Mutating an antibody Fv against the UPF0235 protein SULAZ_1705

The target was SULAZ_1705, a small bacterial protein of the UPF0235 family. The Fv sat over an acidic helix and the loop after it, reaching a short basic helix and some nearby strands.

Target sequence: MRIKVKVKPGSSKNEVKKIEENFYEVRCTTIPEKGKANDKVIELMSEYLDVPKSRIKIIKGHSSREKEIEIE

Starting Fv: VH: QVQLVQSGAEVKKPGSSVKVSCKASGGTFSTSIIHWVRQAPGQGLEYLGYINLEINLINYNEKFKGRVTITADKSTSTAYMELSSLRSEDTAVYYCARREADISAIEHLYWGQGTMVTVSS VL: DVVMTQSPLSLPVTLGQPASISCRSSQSLLDSNGNNHLYWFQQRPGQSPRRLIYKGSNRVSGVPDRFSGSGSGTDFTLKISRVEAEDVGVYYCMQSYEDPYTFGQGTKLEIK

Structure prediction before any mutation:
Amino acid sequence: MRIKVKVKPGSSKNEVKKIEENFYEVRCTTIPEKGKANDKVIELMSEYLDVPKSRIKIIKGHSSREKEIEIE
Amino acid sequence: QVQLVQSGAEVKKPGSSVKVSCKASGGTFSTSIIHWVRQAPGQGLEYLGYINLEINLINYNEKFKGRVTITADKSTSTAYMELSSLRSEDTAVYYCARREADISAIEHLYWGQGTMVTVSS
Amino acid sequence: DVVMTQSPLSLPVTLGQPASISCRSSQSLLDSNGNNHLYWFQQRPGQSPRRLIYKGSNRVSGVPDRFSGSGSGTDFTLKISRVEAEDVGVYYCMQSYEDPYTFGQGTKLEIK
């Protein structure tokens, strides 16, 4: 299944907020460097949804604040 | 306060099915993740699968694929686990466990009281 | 499946003495952000399990501070600094890194 995520890096706290069905805003404290921000987004979604991290992949938007995630 | 109440004990014959209910109160059911776990007499915990109501995702332990069905009814705040083609080795206490979809809720997992299912001929 | 191996499986302990339970996973549970996807549960006789430790080392609110979790990657430890009578029960580790979630075999803690 696929979920859209809008990332706000460099935030004061780590937070996941549902915007609408299958669309989330992810705030992370990590400074925007691609490998680090993407890993943090996956971790936060894994914790929020209680889904194993290995089942979560970013499939679009690796360098963008607007990402598409596939949960297998 | 979050609370989970499961249906009562059942005695079943081999080849039949059982459907265990797990009624939730407190918190927000529509954003819950409901896990199902079983424990055979004198043995450890075994994971069956979950329903994630936040994203409408259902997943099963592949060991039970084709025999387990996990569902939920948001209008009654009740989750269900059905196990078909019962065998004697399915004799166990079946538990539901609930977590809210929220990072701040990750530490809290609330368990039902368990439902004993006995499969005997 | 990720195999979780606990030792010992039976742990008789004198009241007031420390106890230590080991859990080893068949693969690393450490993610790239430094979090371990490892949990500890306690099951008292005749009761449902309850979570004690989440993410390897974080104590659940309301769990006594004599319980602590440590370790990383594949090797984890639950410690009880001073065992009390209420600590009798079975302790399980569980991983949530890979599907299906899997438990260790359990460690039965008894007062000798």

All structures and binding outcomes here were computed, and none was measured. Antibody residues carry a VH or VL prefix and are numbered sequentially along each chain, while unprefixed residues belong to the target. Each mutant was made from and compared with the working design, meaning the best one so far.

1. VH Leu57Phe enlarged a CDR-H2 residue that only grazed Met1, Val51 and Ile71. For predicted binding, the mutation was inconsequential, and it was not kept. The ring rested against Val51, Ile71 and Glu72, but VL hydrogen bonds to Glu43 and Ser54 were lost, so gains and losses may have cancelled.

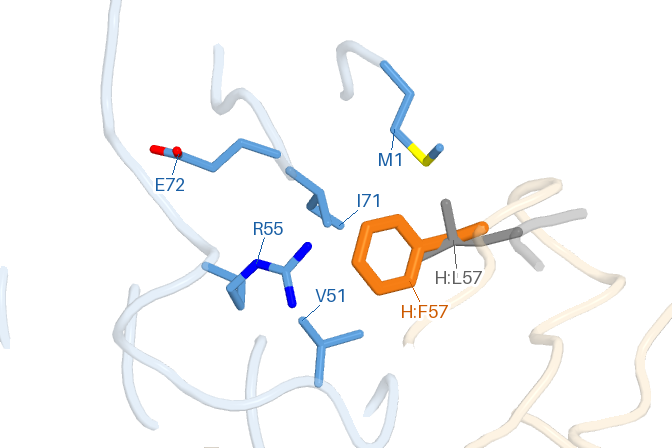
VH Leu57Phe beside Met1, Val51, Ile71 and Glu72, with the old side chain gray, the new one orange and target residues blue. Only one of the repeated predictions is pictured each time, with dashes for its possible hydrogen bonds; the discussion ignores those that don't recur across predictions.

2. VH Glu54Trp replaced a CDR-H2 glutamate that lay against Lys18, formed a salt bridge with it and hydrogen-bonded to Tyr24. Of the two designs, the better predicted binder was the working design. The mutant could not be placed reliably, though a bulky indole would plausibly be a poor substitute for a carboxylate between these polar partners.

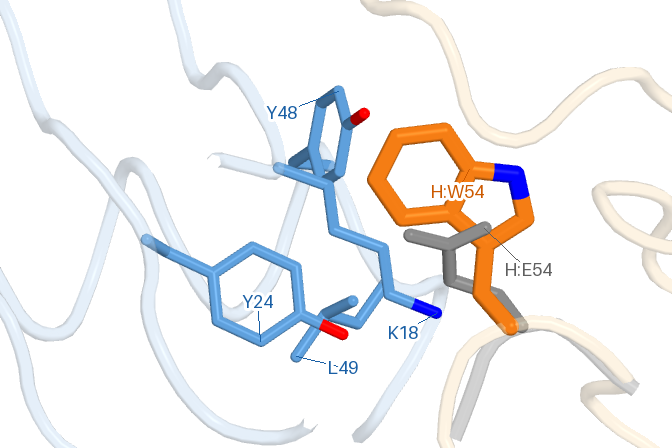
VH Glu54Trp with target Lys18, Tyr24, Tyr48 and Leu49.

3. VH Glu54Thr put a small polar residue in place of the same partner of Lys18 and Tyr24. Think of it as a downgrade to predicted binding. No dependable model of the complex emerged, but threonine has neither the charge nor the reach of glutamate, and either could have mattered.

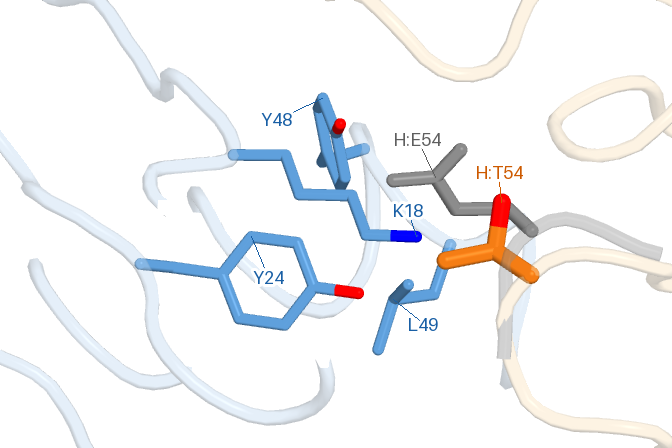
VH Glu54Thr with target Lys18, Tyr24, Tyr48 and Leu49.

4. VL Glu98His changed a CDR-L3 residue that hydrogen-bonded to Ser54. For modelled binding, this was harmful. The mutant's placement was uncertain. Since Ser54 lies between Lys53 and Arg55, an acid probably suited that positive patch better than a mostly neutral histidine.

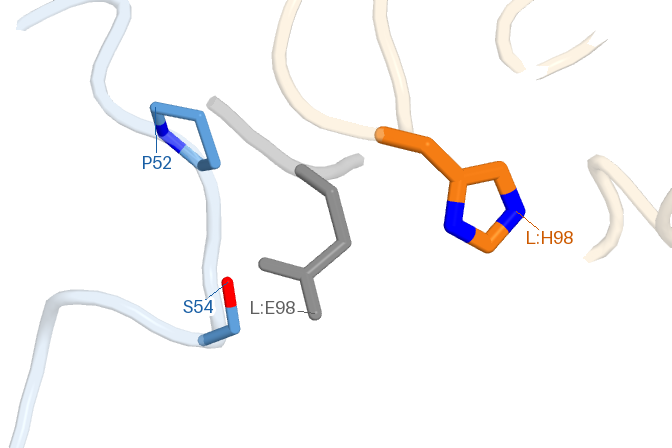
VL Glu98His near target Pro52 and Ser54.

5. VH Asp102Trp put a large aromatic in CDR-H3, where aspartate had just brushed Tyr48. Neither the mutant nor the working design was clearly the better predicted binder, so aspartate stayed. Tryptophan leaned on Lys18, but hydrogen bonds from VH Asn59 to Arg55 and VL Asn33 to Glu43 disappeared, perhaps offsetting the added packing.

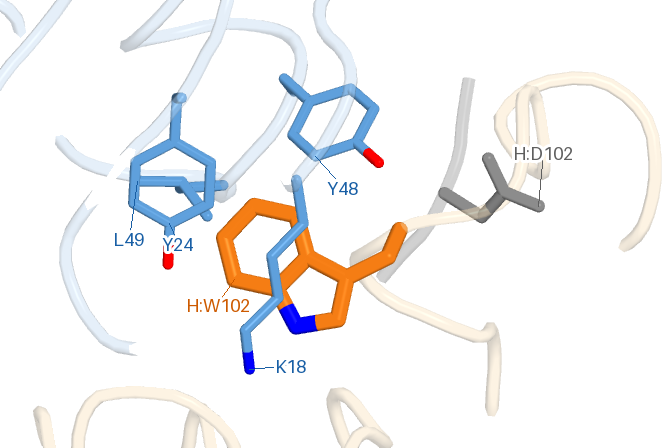
VH Asp102Trp near target Lys18, Tyr24 and Tyr48, with the old binder laid onto the new pose.

6. VL Asp31Glu lengthened a CDR-L1 acid that already sat against the like-charged Glu43. This counted as a downgrade to expected binding. There was no trustworthy structure to inspect, but the extra methylene may have pushed the two negative charges closer.

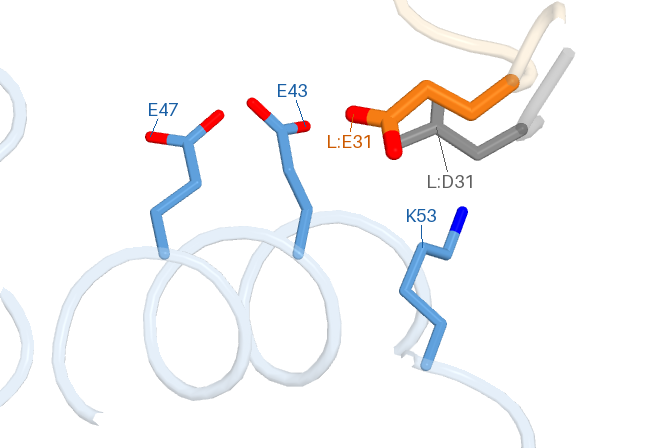
VL Asp31Glu with target Glu43, Glu47 and Lys53.

7. VH Asn52Met removed a CDR-H2 amide that hydrogen-bonded to the backbone of Leu49. For predicted binding, it was very harmful. The model did not settle on a reliable arrangement. One possibility is that a long methionine did not fit so near the target's backbone.

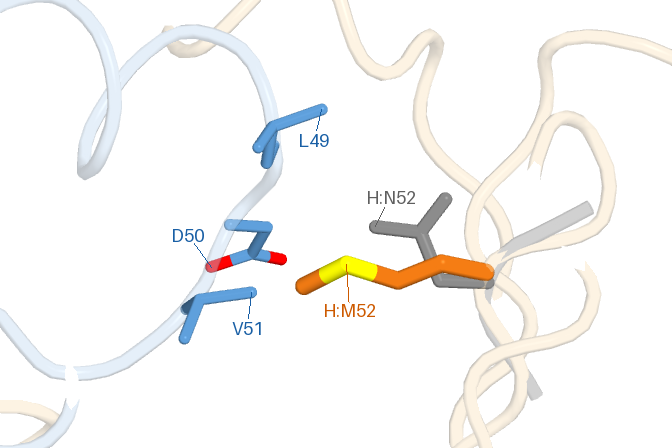
VH Asn52Met laid onto the earlier design's pose, beside target Leu49, Asp50 and Val51.

8. VH Glu54Gln kept the shape of the residue facing Lys18 and Tyr24 while removing its charge. Between mutant and working design, the prediction favored the working design. The new contacts could not be established, but so conservative a change suggested that the carboxylate itself mattered.

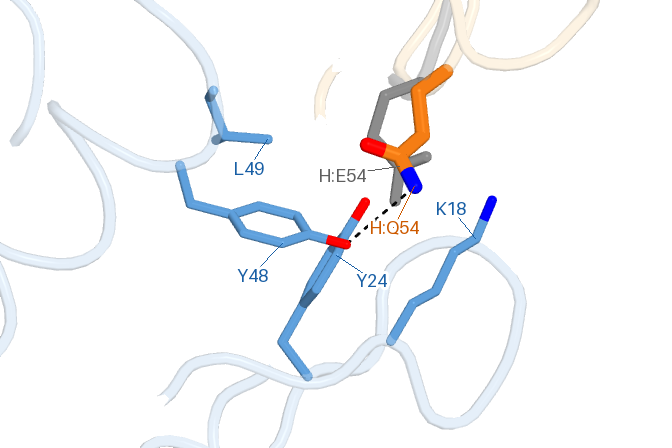
VH Glu54Gln with target Lys18, Tyr24, Tyr48 and Leu49.

9. VH Glu54Leu offered Lys18 and Tyr24 a hydrophobic neighbor in place of their acidic one. Read it as a downgrade to computed binding. The complex was again poorly defined, and leucine's inability to make either polar interaction was a likely cause.

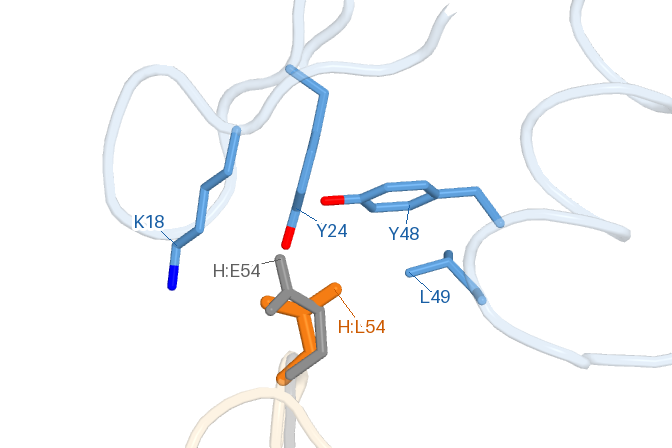
VH Glu54Leu with target Lys18, Tyr24, Tyr48 and Leu49.

10. VL Tyr101Leu replaced a CDR-L3 tyrosine that rested on Pro52 and hydrogen-bonded to both the side chain and backbone of Asp50. The predicted effect on binding was harmful. No convincing pose came out, but leucine's side chain cannot donate a hydrogen bond, so that hold on Asp50 was presumably lost.

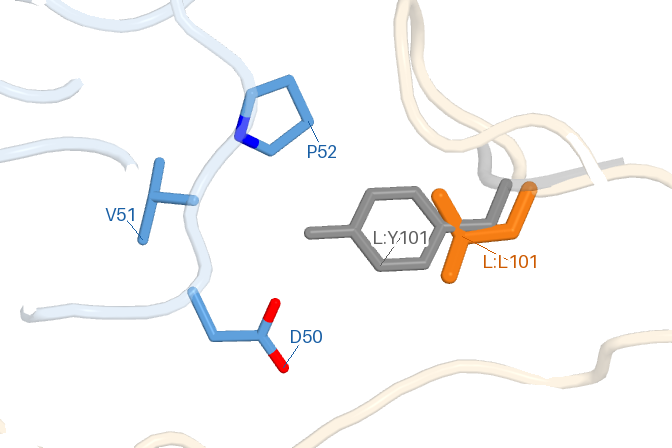
VL Tyr101Leu beside target Asp50, Val51 and Pro52.

11. VH Asn52Val exchanged the amide bonded to the Leu49 backbone for a small branched hydrophobe. Of the two, the mutant was by far the better predicted binder, and it became the working design. Valine nestled against Leu49, VH Asp102 gained a backbone-to-backbone hydrogen bond with Tyr48, and VL Asp31 gained a salt bridge with Lys53. Given the methionine result, compact shape probably mattered along with hydrophobicity.

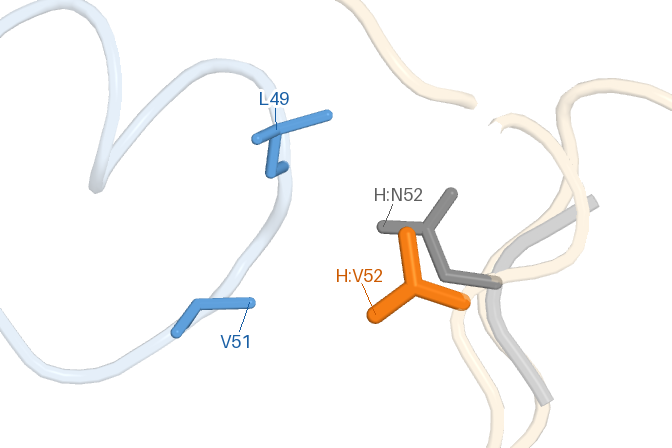
VH Asn52Val beside target Leu49 and Val51.

12. VH Tyr50Val shrank a CDR-H2 residue in light contact with Asp50, Val51, Pro52 and Arg55. Think of it as a step down in predicted binding. Valine only skimmed Asp50, the VH Asp102 bond to Tyr48 vanished, and VH Ile103 lost its packing against Glu15 and Leu44. The ring may have supported the surrounding interface despite touching little itself.

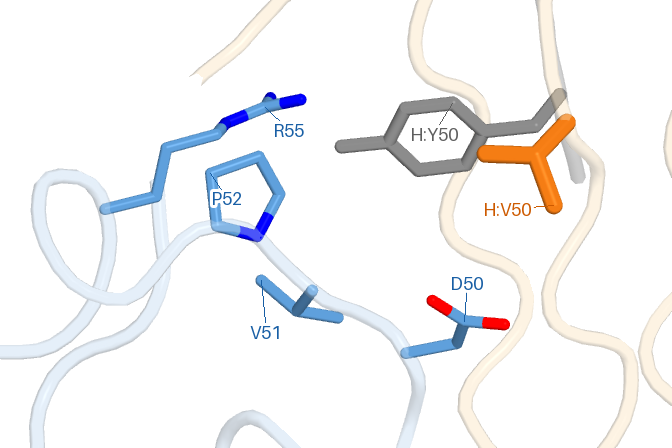
VH Tyr50Val with target Asp50, Val51, Pro52 and Arg55.

13. VH Glu100Phe replaced a CDR-H3 acid that scarcely reached Tyr48. For predicted binding, this was highly beneficial, and it was carried forward. Phenylalanine also hardly touched Tyr48. Elsewhere, VH Ile55 gained contact with Ile3, and VH Glu54 traded its Lys18 salt bridge for packing. These contacts did not explain so large a gain, though the ring may have stabilized the loop, or removing a charge near the acidic helix may have helped.

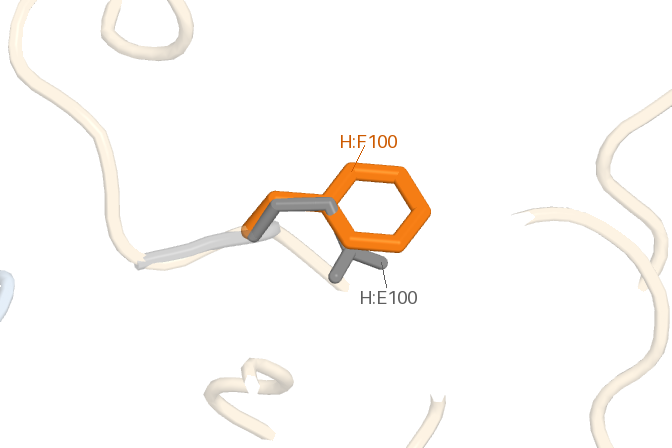
VH Glu100Phe, with no target residue near enough to be drawn.

14. VH Glu54Asp shortened a side chain that now lay against Lys18, Tyr24 and Tyr48 and hydrogen-bonded to both tyrosines. The better binder of the pair was predicted to be the working design. Aspartate formed a salt bridge with Lys18 and kept the Tyr24 bond, but lost Tyr48. Charge alone was apparently insufficient without glutamate's reach.

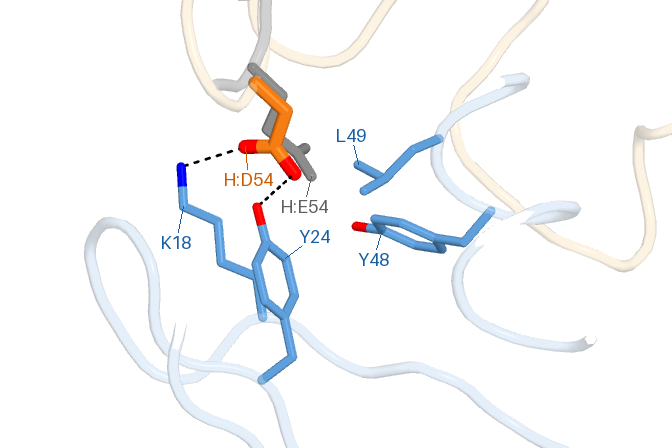
VH Glu54Asp with target Lys18, Tyr24, Tyr48 and Leu49.

15. VL Lys55Val replaced a CDR-L2 lysine that lay along Glu47 and formed a salt bridge with it. It amounted to a downgrade in modelled binding. Valine made no consistent target contact, so the missing charge pair was the likeliest reason.

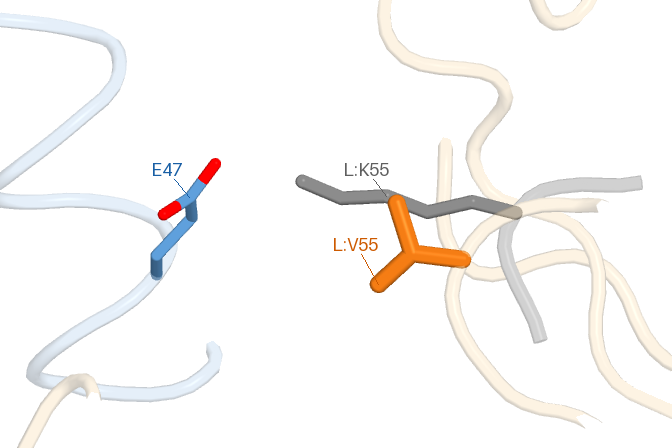
VL Lys55Val with target Glu47.

16. VL Tyr101Arg changed the tyrosine that, in the current working design, touched Pro52 and hydrogen-bonded to the Asp50 backbone. For predicted binding, it was beneficial, and it was kept. Arginine preserved both contacts and added a salt bridge with Asp50. Taken with the leucine mutant, this suggested a preference for a long hydrogen-bond donor, ideally a positive one.

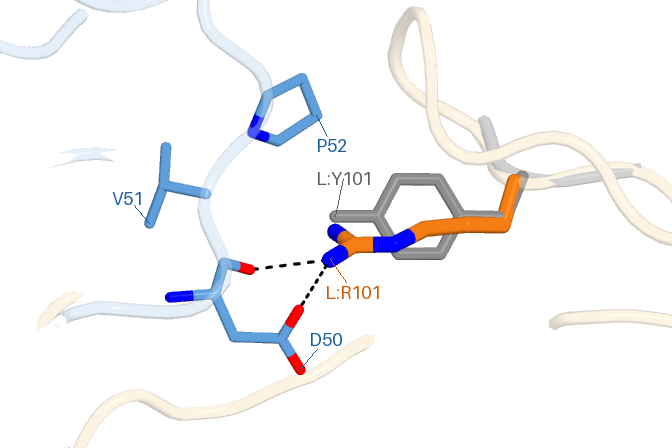
VL Tyr101Arg beside target Asp50, Val51 and Pro52.

The best design overall combined VH Asn52Val, VH Glu100Phe and VL Tyr101Arg, and was predicted to bind far better than the start, with a confidently modelled interface.

Final Fv: VH: QVQLVQSGAEVKKPGSSVKVSCKASGGTFSTSIIHWVRQAPGQGLEYLGYIVLEINLINYNEKFKGRVTITADKSTSTAYMELSSLRSEDTAVYYCARRFADISAIEHLYWGQGTMVTVSS VL: DVVMTQSPLSLPVTLGQPASISCRSSQSLLDSNGNNHLYWFQQRPGQSPRRLIYKGSNRVSGVPDRFSGSGSGTDFTLKISRVEAEDVGVYYCMQSYEDPRTFGQGTKLEIK

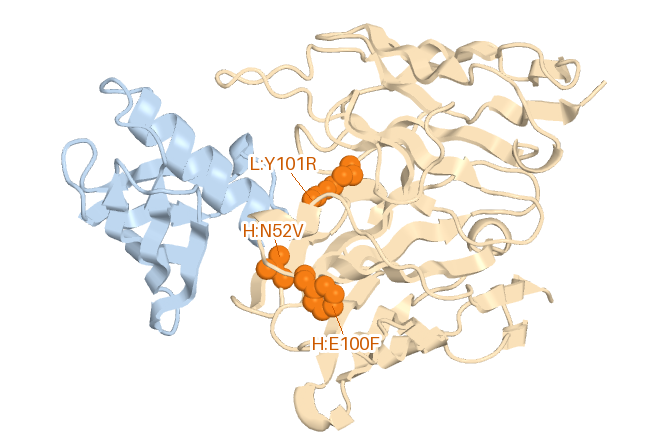
The final complex, with the target pale blue, the Fv pale orange and side chains that differ from the start as orange spheres.

So what did this target want? The final model centered on the stretch from Glu47 to Arg55. Asp50 was held by VH His35, VH Arg99 and VL Arg101, while VH Ile33, VH Val52 and VH Ile55 covered Leu49. Opposite charges paired around that core: VL Lys55 with Glu47, VL Asp31 with Lys53, and VL Asp99 with Arg55.

The predictions favored a compact hydrophobe at VH 52, a full-length glutamate at VH 54, and positive side chains at VL 55 and VL 101. They also preferred aromatics at VH 50 and VH 100, possibly for indirect reasons. They argued against a long side chain at VH 52, lengthening VL Asp31, swapping VL Glu98 for histidine, or putting aliphatic residues at VH 54, VL 55 or VL 101. Extra aromatic bulk at VH 57 or VH 102 made new contacts but brought no predicted benefit.